Scientist: The target is a restriction endonuclease from Erysipelotrichales, possibly a single domain of it.

Target sequence: MNTTRNEFLRLDFIQALIKFSNGKISEKEANSIANRKLRLTDFSDGSPLAHKGPRWLAKHIVRTMTFE

Starting minibinder: MSEEEFKVLLEYITEKFRNQVRDSEGKSKKEKKEIAEDFKESSEDLANVLKKRLSKRQRKKLEKLIEKHYEIFEAFAEGILGSVDEVFKKAAQ

Modelled complex:
Amino acid sequence: MNTTRNEFLRLDFIQALIKFSNGKISEKEANSIANRKLRLTDFSDGSPLAHKGPRWLAKHIVRTMTFE
Amino acid sequence: MSEEEFKVLLEYITEKFRNQVRDSEGKSKKEKKEIAEDFKESSEDLANVLKKRLSKRQRKKLEKLIEKHYEIFEAFAEGILGSVDEVFKKAAQ
Repeated sequence: MNTTRNEFLRLDFIQALIKFSNGKISEKEANSIANRKLRLTDFSDGSPLAHKGPRWLAKHIVRTMTFE
Repeated sequence: MSEEEFKVLLEYITEKFRNQVRDSEGKSKKEKKEIAEDFKESSEDLANVLKKRLSKRQRKKLEKLIEKHYEIFEAFAEGILGSVDEVFKKAAQ
């Protein structure tokens, strides 16, 4: 169950990175970011980010990135 | 998709809805509408990525859930529903 939920969460996060960057982040790059960031981020009940979700995090990450 | 996995997907969409509603709280009408559209579009994109794993029945049920939540979110953005608690109560009906 938790593994299945994490799959949906990861897909949603990857799609958000690509969308919020207007396609500047490739699928490969989005997967790399997900590997680093989702391991380090706690979205579970009671955590500081429980009510933020992966799309909030993706938007935050994209806003801090520089695109050339 | 197994019914067990499908239940988890529906629960994920519901929690995603709640998170995005909470994130929109206190923002302008325009910003709330943008977040509501993001909820709908991203949920539809997720359904499309998973389409080969979903039965026809599961796809229809998922699409109905997304549409229901989107309509409620739009009502929140328009001020017809005045609080996050009213939104969550309506969605639970």

All structures and binding outcomes here are predictions from modeled complexes, not measurements.

The first trial is p.Ser42Gly, where the binder's helix 2 rests against target Arg55. What happens?

Colleague: The swap is predicted to be advantageous, and it enters the parent sequence. Gly42 only grazes target Asp12 and Arg55. Binder Asp23 gains contacts with target His51 and Lys52, while some other polar contacts disappear. Removing the side chain may let the helices settle differently.

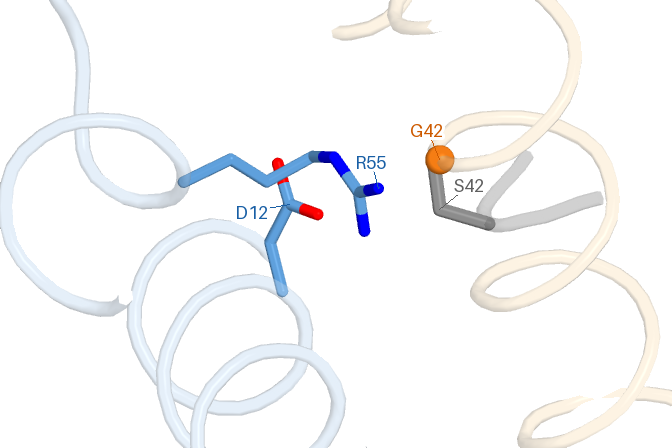
The p.Ser42Gly swap beside target Asp12 and Arg55, with the old side chain gray, the new one orange and target residues blue. Each close-up shows one of several predicted models, with close polar atoms joined by dashes; the discussion ignores those that don't recur across predictions.

Scientist: What about p.Met1Tyr with p.Gln20Glu? Binder Met1 lies against target Phe8, and Gln20 brushes target His51.

Colleague: Together they are predicted to be severely damaging. Tyr1 still meets Phe8, but Glu20 has no stable partner, and binder Asp23 loses its packing against His51 and Lys52. Either swap could be responsible.

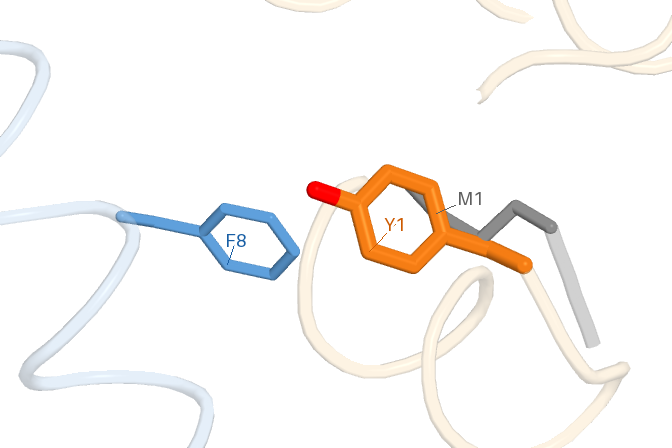
The p.Met1Tyr swap beside target Phe8.

Scientist: And p.Gln20Glu alone, at that light contact with His51?

Colleague: It is predicted to be damaging, though less so. Glu20 skims target Arg55, and binder Asp23 again loses its packing. An acid this close to Asp23 may be unfavorable, and the milder result suggests Tyr1 adds its own cost.

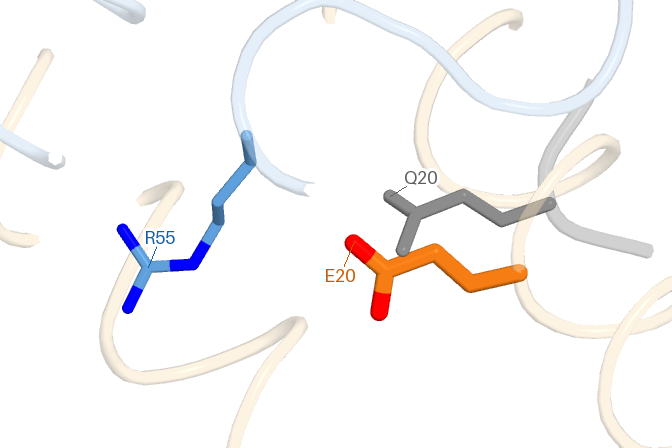
The p.Gln20Glu swap near target Arg55.

Scientist: Binder Glu15 forms a salt bridge with target Arg5. How does p.Glu15Gln fare?

Colleague: It is predicted to be tolerated, with no clear gain, so the parent sequence stays. Gln15 scarcely reaches target Arg5 and Asp45, suggesting that the bridge contributes little.

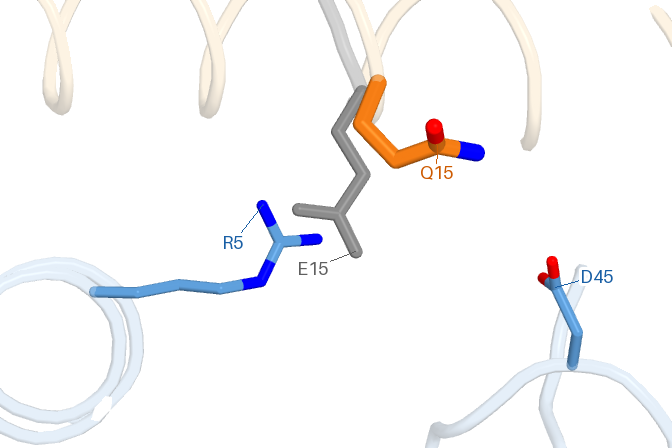
The p.Glu15Gln swap near target Arg5 and Asp45.

Scientist: Take p.Leu9Tyr and p.Leu46Phe. These binder leucines touch target Phe8 and Leu11, respectively.

Colleague: The pair is predicted to be damaging. Tyr9 keeps Phe8, and Phe46 spreads across target Phe8, Leu11 and Asp12, but binder Arg53 loses its salt bridge to target Glu7. The rings may crowd a surface that leucines already fit.

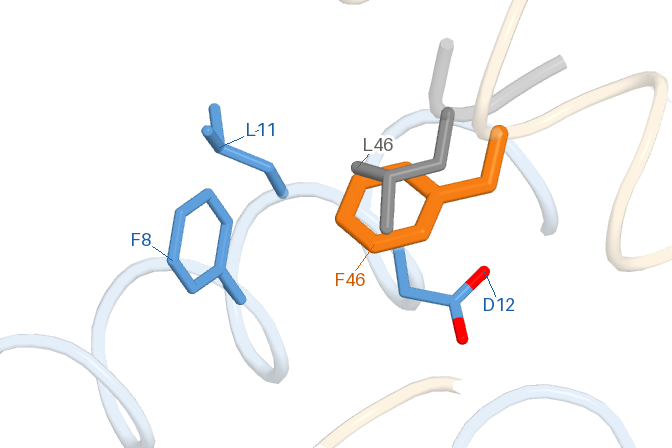
The p.Leu46Phe swap among target Phe8, Leu11 and Asp12.

Scientist: What if that leucine against target Leu11 changes by p.Leu46Glu?

Colleague: That is predicted to be damaging too. Glu46 sits against target Asp12, probably trading hydrophobic packing for repulsion between acids.

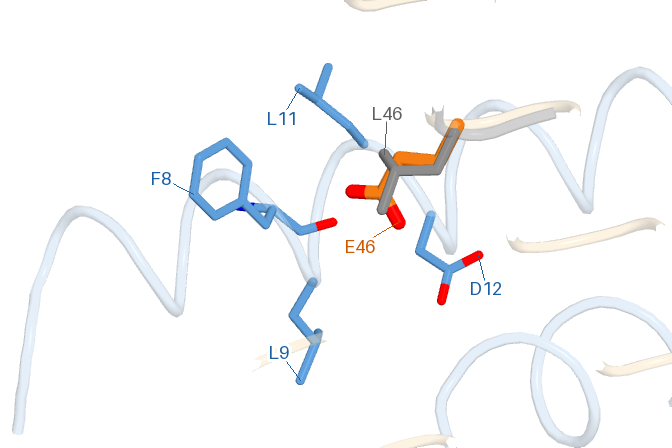
The p.Leu46Glu swap near target Phe8, Leu9, Leu11 and Asp12.

Scientist: Consider p.Lys16Gln with p.Asp45Leu. Binder Lys16 makes a salt bridge to target Asp12 near the positive Arg55, and binder Asp45 makes one to target Lys19.

Colleague: This combination is predicted to be advantageous, and both swaps join Gly42 in the parent sequence. Gln16 lies against Arg55, and Leu45 against Lys19. Binder Gln20 and Arg22 gain hydrogen bonds to target Arg55 and His51, and binder Asn19 regains target Lys52, although Asp23 loses its contacts. Relieving repulsion near Arg55 and covering the lysine's hydrocarbon stem could both help, but neither swap is isolated.

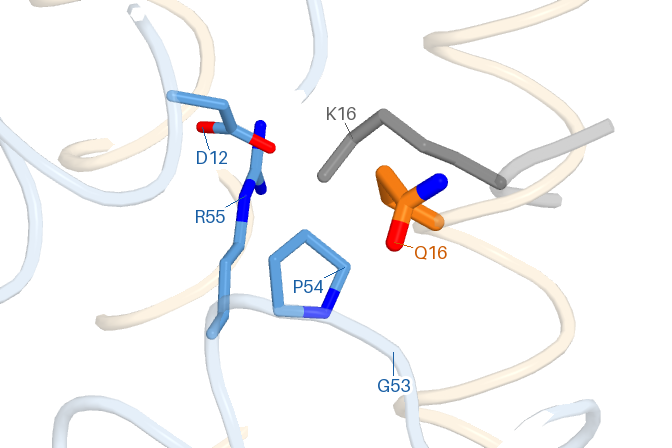
The p.Lys16Gln swap near target Asp12, Gly53, Pro54 and Arg55.

Scientist: How about p.Tyr12Trp with p.Arg53Lys? Binder Tyr12 covers target Phe8, Leu9 and Asp12, hydrogen bonding to the last, while Arg53 pairs with target Glu7.

Colleague: They are predicted to be damaging. Trp12 retains those contacts and adds target Arg5 and Pro54, but Lys53 finds no lasting partner. The larger ring or the missing bridge could explain it.

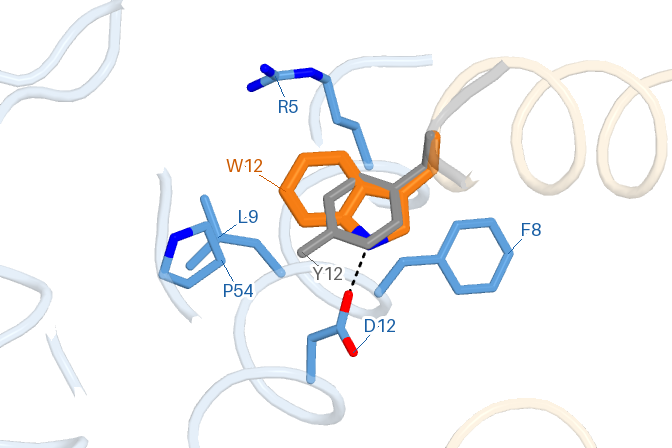
The p.Tyr12Trp swap among target Arg5, Phe8, Leu9, Asp12 and Pro54.

Scientist: Binder Phe39 hydrogen bonds to target Arg55 through the backbone. What does p.Phe39Tyr do?

Colleague: The added hydroxyl is predicted to be tolerated, and the parent sequence is unchanged. The bond persists, as expected for a backbone contact.

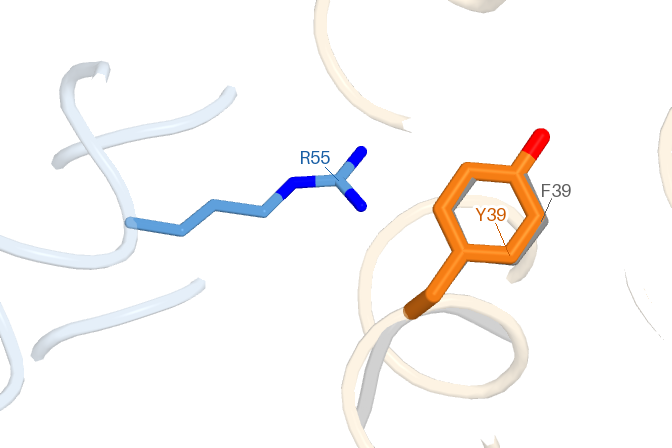
The p.Phe39Tyr swap beside target Arg55.

Scientist: And p.Glu41Gln with p.Leu45Phe? Both binder residues touch target Lys19, with Glu41 forming a salt bridge.

Colleague: The two are predicted to be damaging. Both still touch Lys19, and Phe45 reaches target Gln15, but the bridge is gone. Lost charge pairing or excess bulk may be the cause.

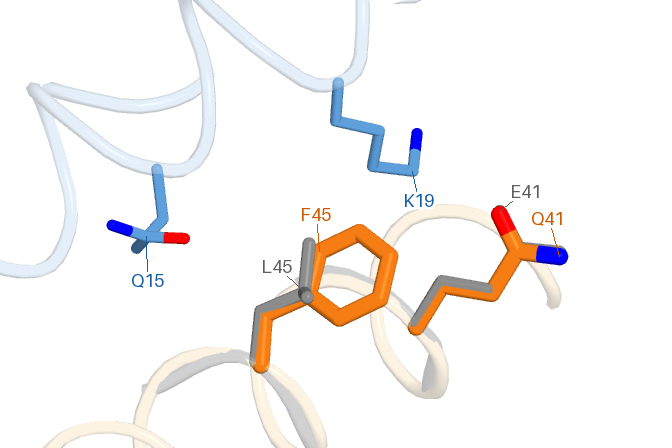
The p.Leu45Phe and p.Glu41Gln swaps near target Gln15 and Lys19.

Scientist: What of p.Val49Lys and p.Ser83Asp? Binder Val49 contacts target Leu11 and Gln15, while Ser83, in a loop, has no regular target contact.

Colleague: These are predicted to be tolerated, but are not kept. Lys49 forms a salt bridge with target Glu27, perhaps offsetting the lost packing. Asp83 remains without a partner.

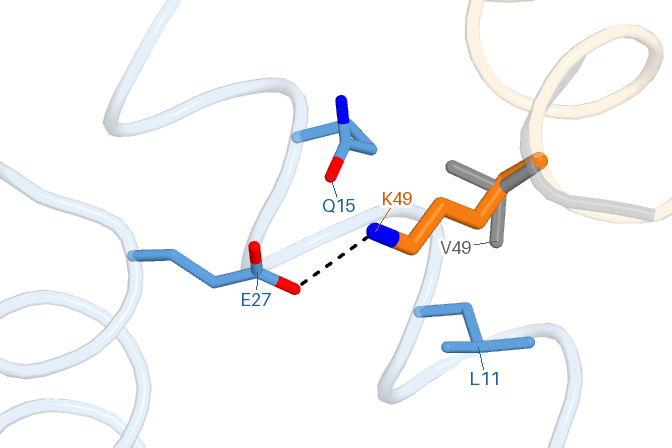
The p.Val49Lys swap near target Leu11, Gln15 and Glu27.

Scientist: Suppose p.Glu15Gln comes with p.Leu50Ile, at the binder's contacts with target Arg5 and Phe8.

Colleague: Again the swaps are predicted to be tolerated, without displacing the parent sequence. Gln15 makes no consistent contact, and Ile50 only brushes target Phe8 and Leu11. Neither original contact appears essential.

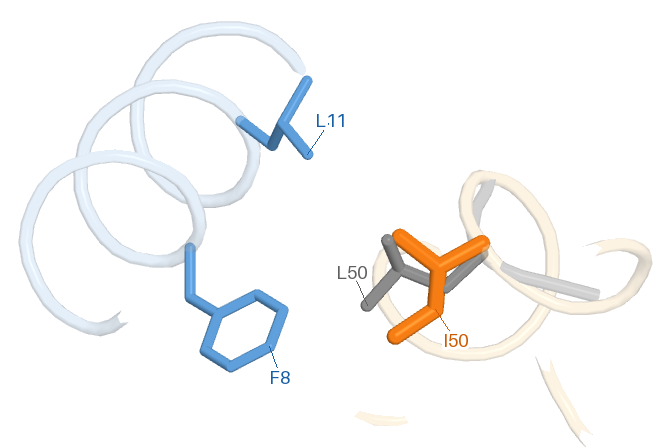
The p.Leu50Ile swap near target Phe8 and Leu11.

Scientist: Binder Asn19 touches target His51 and Lys52, and Ser43 hydrogen bonds to target Arg55. What follows from p.Asn19Tyr and p.Ser43Asp?

Colleague: The result is predicted to be damaging. Tyr19 meets target Ala50 and His51, and Asp43 forms a salt bridge with Arg55. However, binder Gln16 loses its packing, and Gln20 and Arg22 lose their hydrogen bonds. The new contacts seem a poor exchange for that network.

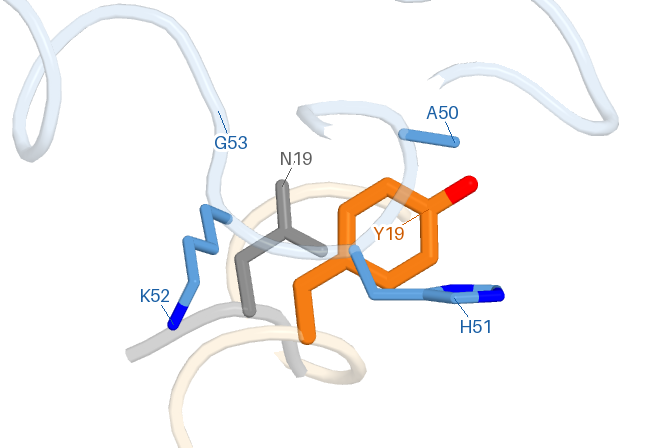
The p.Asn19Tyr swap beside target Ala50, His51, Lys52 and Gly53.

Scientist: What about p.Gln20Leu with p.Leu46Asn? Binder Gln20 hydrogen bonds to target Arg55, and Leu46 lies on target Leu11 and Asp12.

Colleague: This exchange is predicted to be strongly damaging. Asn46 hydrogen bonds to Asp12 but gives up Leu11, Leu20 hardly reaches Arg55, and binder Gln16 loses Arg55 too. Probably a polar site and a hydrophobic site each receive unsuitable chemistry.

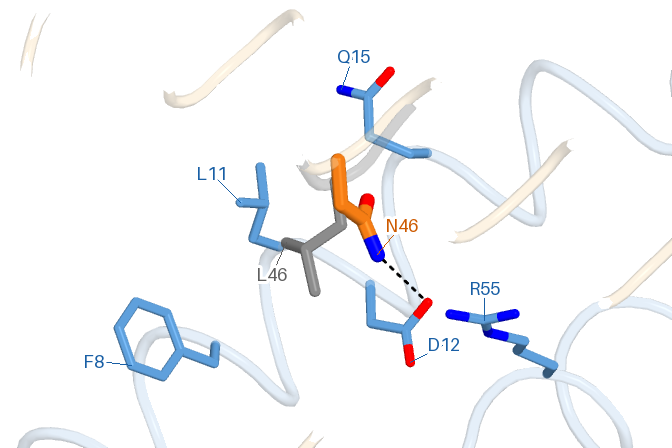
The p.Leu46Asn swap near target Phe8, Leu11, Asp12, Gln15 and Arg55.

Scientist: Consider p.Leu9Lys and p.Asn19Lys. Binder Leu9 rests on target Phe8, and Asn19 on target His51 and Lys52.

Colleague: The lysines are predicted to be highly damaging. Neither holds a target contact, the binder shifts, and its Met1 and Val8 come away from Phe8. Positive charge likely suits neither that aromatic ring nor the neighborhood of Lys52.

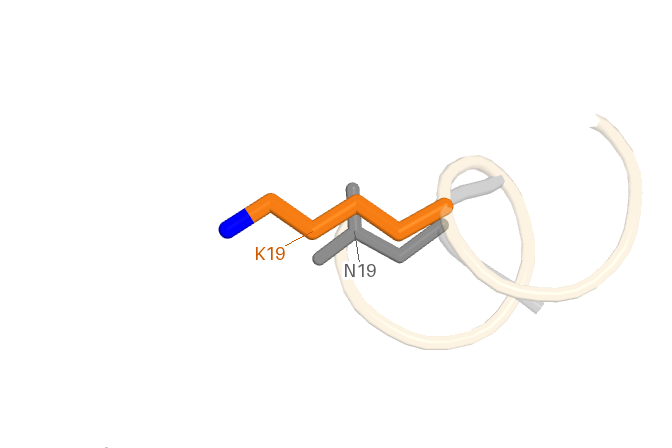
The p.Asn19Lys swap, with the old binder overlaid on the new pose and no target residue close enough to draw.

Scientist: And p.Tyr12Glu with p.Glu15Asp? Binder Tyr12 spans target Phe8, Leu9 and Asp12, while Glu15 pairs with target Arg5.

Colleague: They are predicted to be severely damaging, and no reliable binding arrangement emerges from which to read contacts. Since position 15 tolerates glutamine, I suspect Glu12, which replaces a ring with an acid near Asp12.

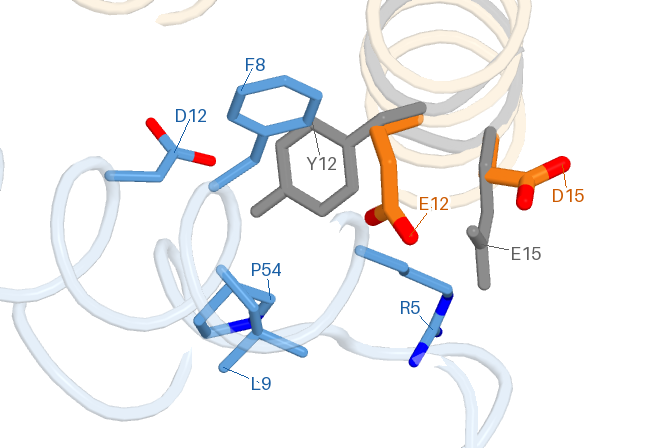
The p.Tyr12Glu and p.Glu15Asp variant overlaid on the earlier pose, near target Arg5, Phe8, Leu9, Asp12 and Pro54.

Scientist: How do p.Glu41Phe and p.Val49Ala fare? Binder Glu41 pairs with target Lys19, and Val49 touches target Leu11 and Gln15.

Colleague: Jointly they are predicted to be damaging. Phe41 just grazes Lys19, and Ala49 keeps only Leu11. Both trials replacing Glu41 fare worse, hinting that its charge matters, though each includes another swap.

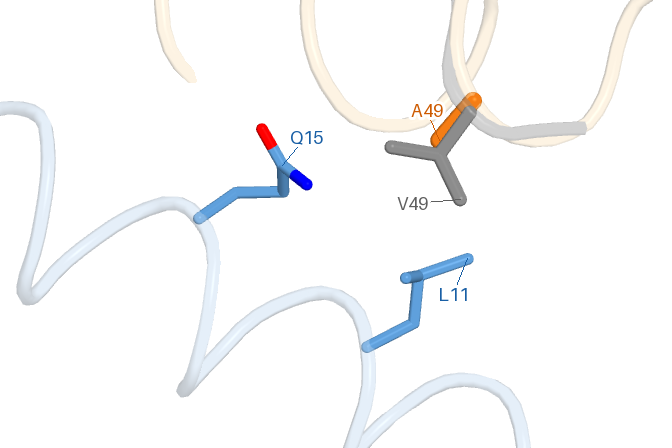
The p.Val49Ala swap near target Leu11 and Gln15.

Scientist: What about p.Leu9Met with p.Arg53Trp, where the binder packs against target Phe8 and pairs with target Glu7?

Colleague: This pair is predicted to be tolerated, leaving the parent sequence in place. Met9 preserves the Phe8 contact, while Trp53 has no steady partner. The Glu7 bridge thus looks dispensable, which points tentatively to Trp12 as the problem in the trial with Lys53.

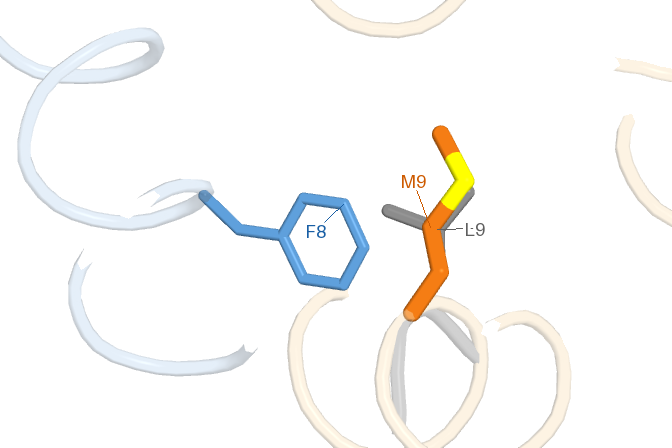
The p.Leu9Met swap beside target Phe8.

Scientist: Which design comes out best overall?

Colleague: The one carrying p.Ser42Gly, p.Lys16Gln and p.Asp45Leu. Together they are predicted to be highly advantageous over the start, with a confidently modeled interface.

Final sequence: MSEEEFKVLLEYITEQFRNQVRDSEGKSKKEKKEIAEDFKEGSELLANVLKKRLSKRQRKKLEKLIEKHYEIFEAFAEGILGSVDEVFKKAAQ

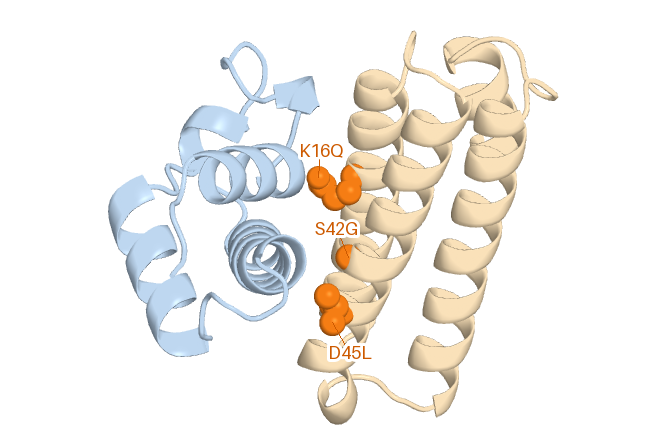
The final complex, with the target pale blue, the binder pale orange and side chains that differ from the start as orange spheres.

Scientist: So what does this target want from a binder?

Colleague: The predictions favor hydrophobic cover over target Phe8, Leu9 and Leu11, with tyrosine at binder position 12, leucine or methionine at 9, and leucine at 46. Binder Met1, Val8 and Leu50 complete the packing around Phe8.

Around target His51, Lys52 and Arg55, they favor neutral polar side chains at binder Gln16, Asn19, Gln20 and Ser43, with Arg22 bonding to His51 and glycine at 42. Target Lys19 appears best served by binder acids at 38 and 41 alongside Leu45. Binder positions 15, 39, 49, 50, 53 and 83 allow some variation.

They disfavor acids at binder positions 20 and 46. Judging from paired swaps, it also seems best to avoid an acid at 12, lysines at 9 and 19, and larger rings in the hydrophobic patch. An extra contact or salt bridge does not by itself improve predicted binding.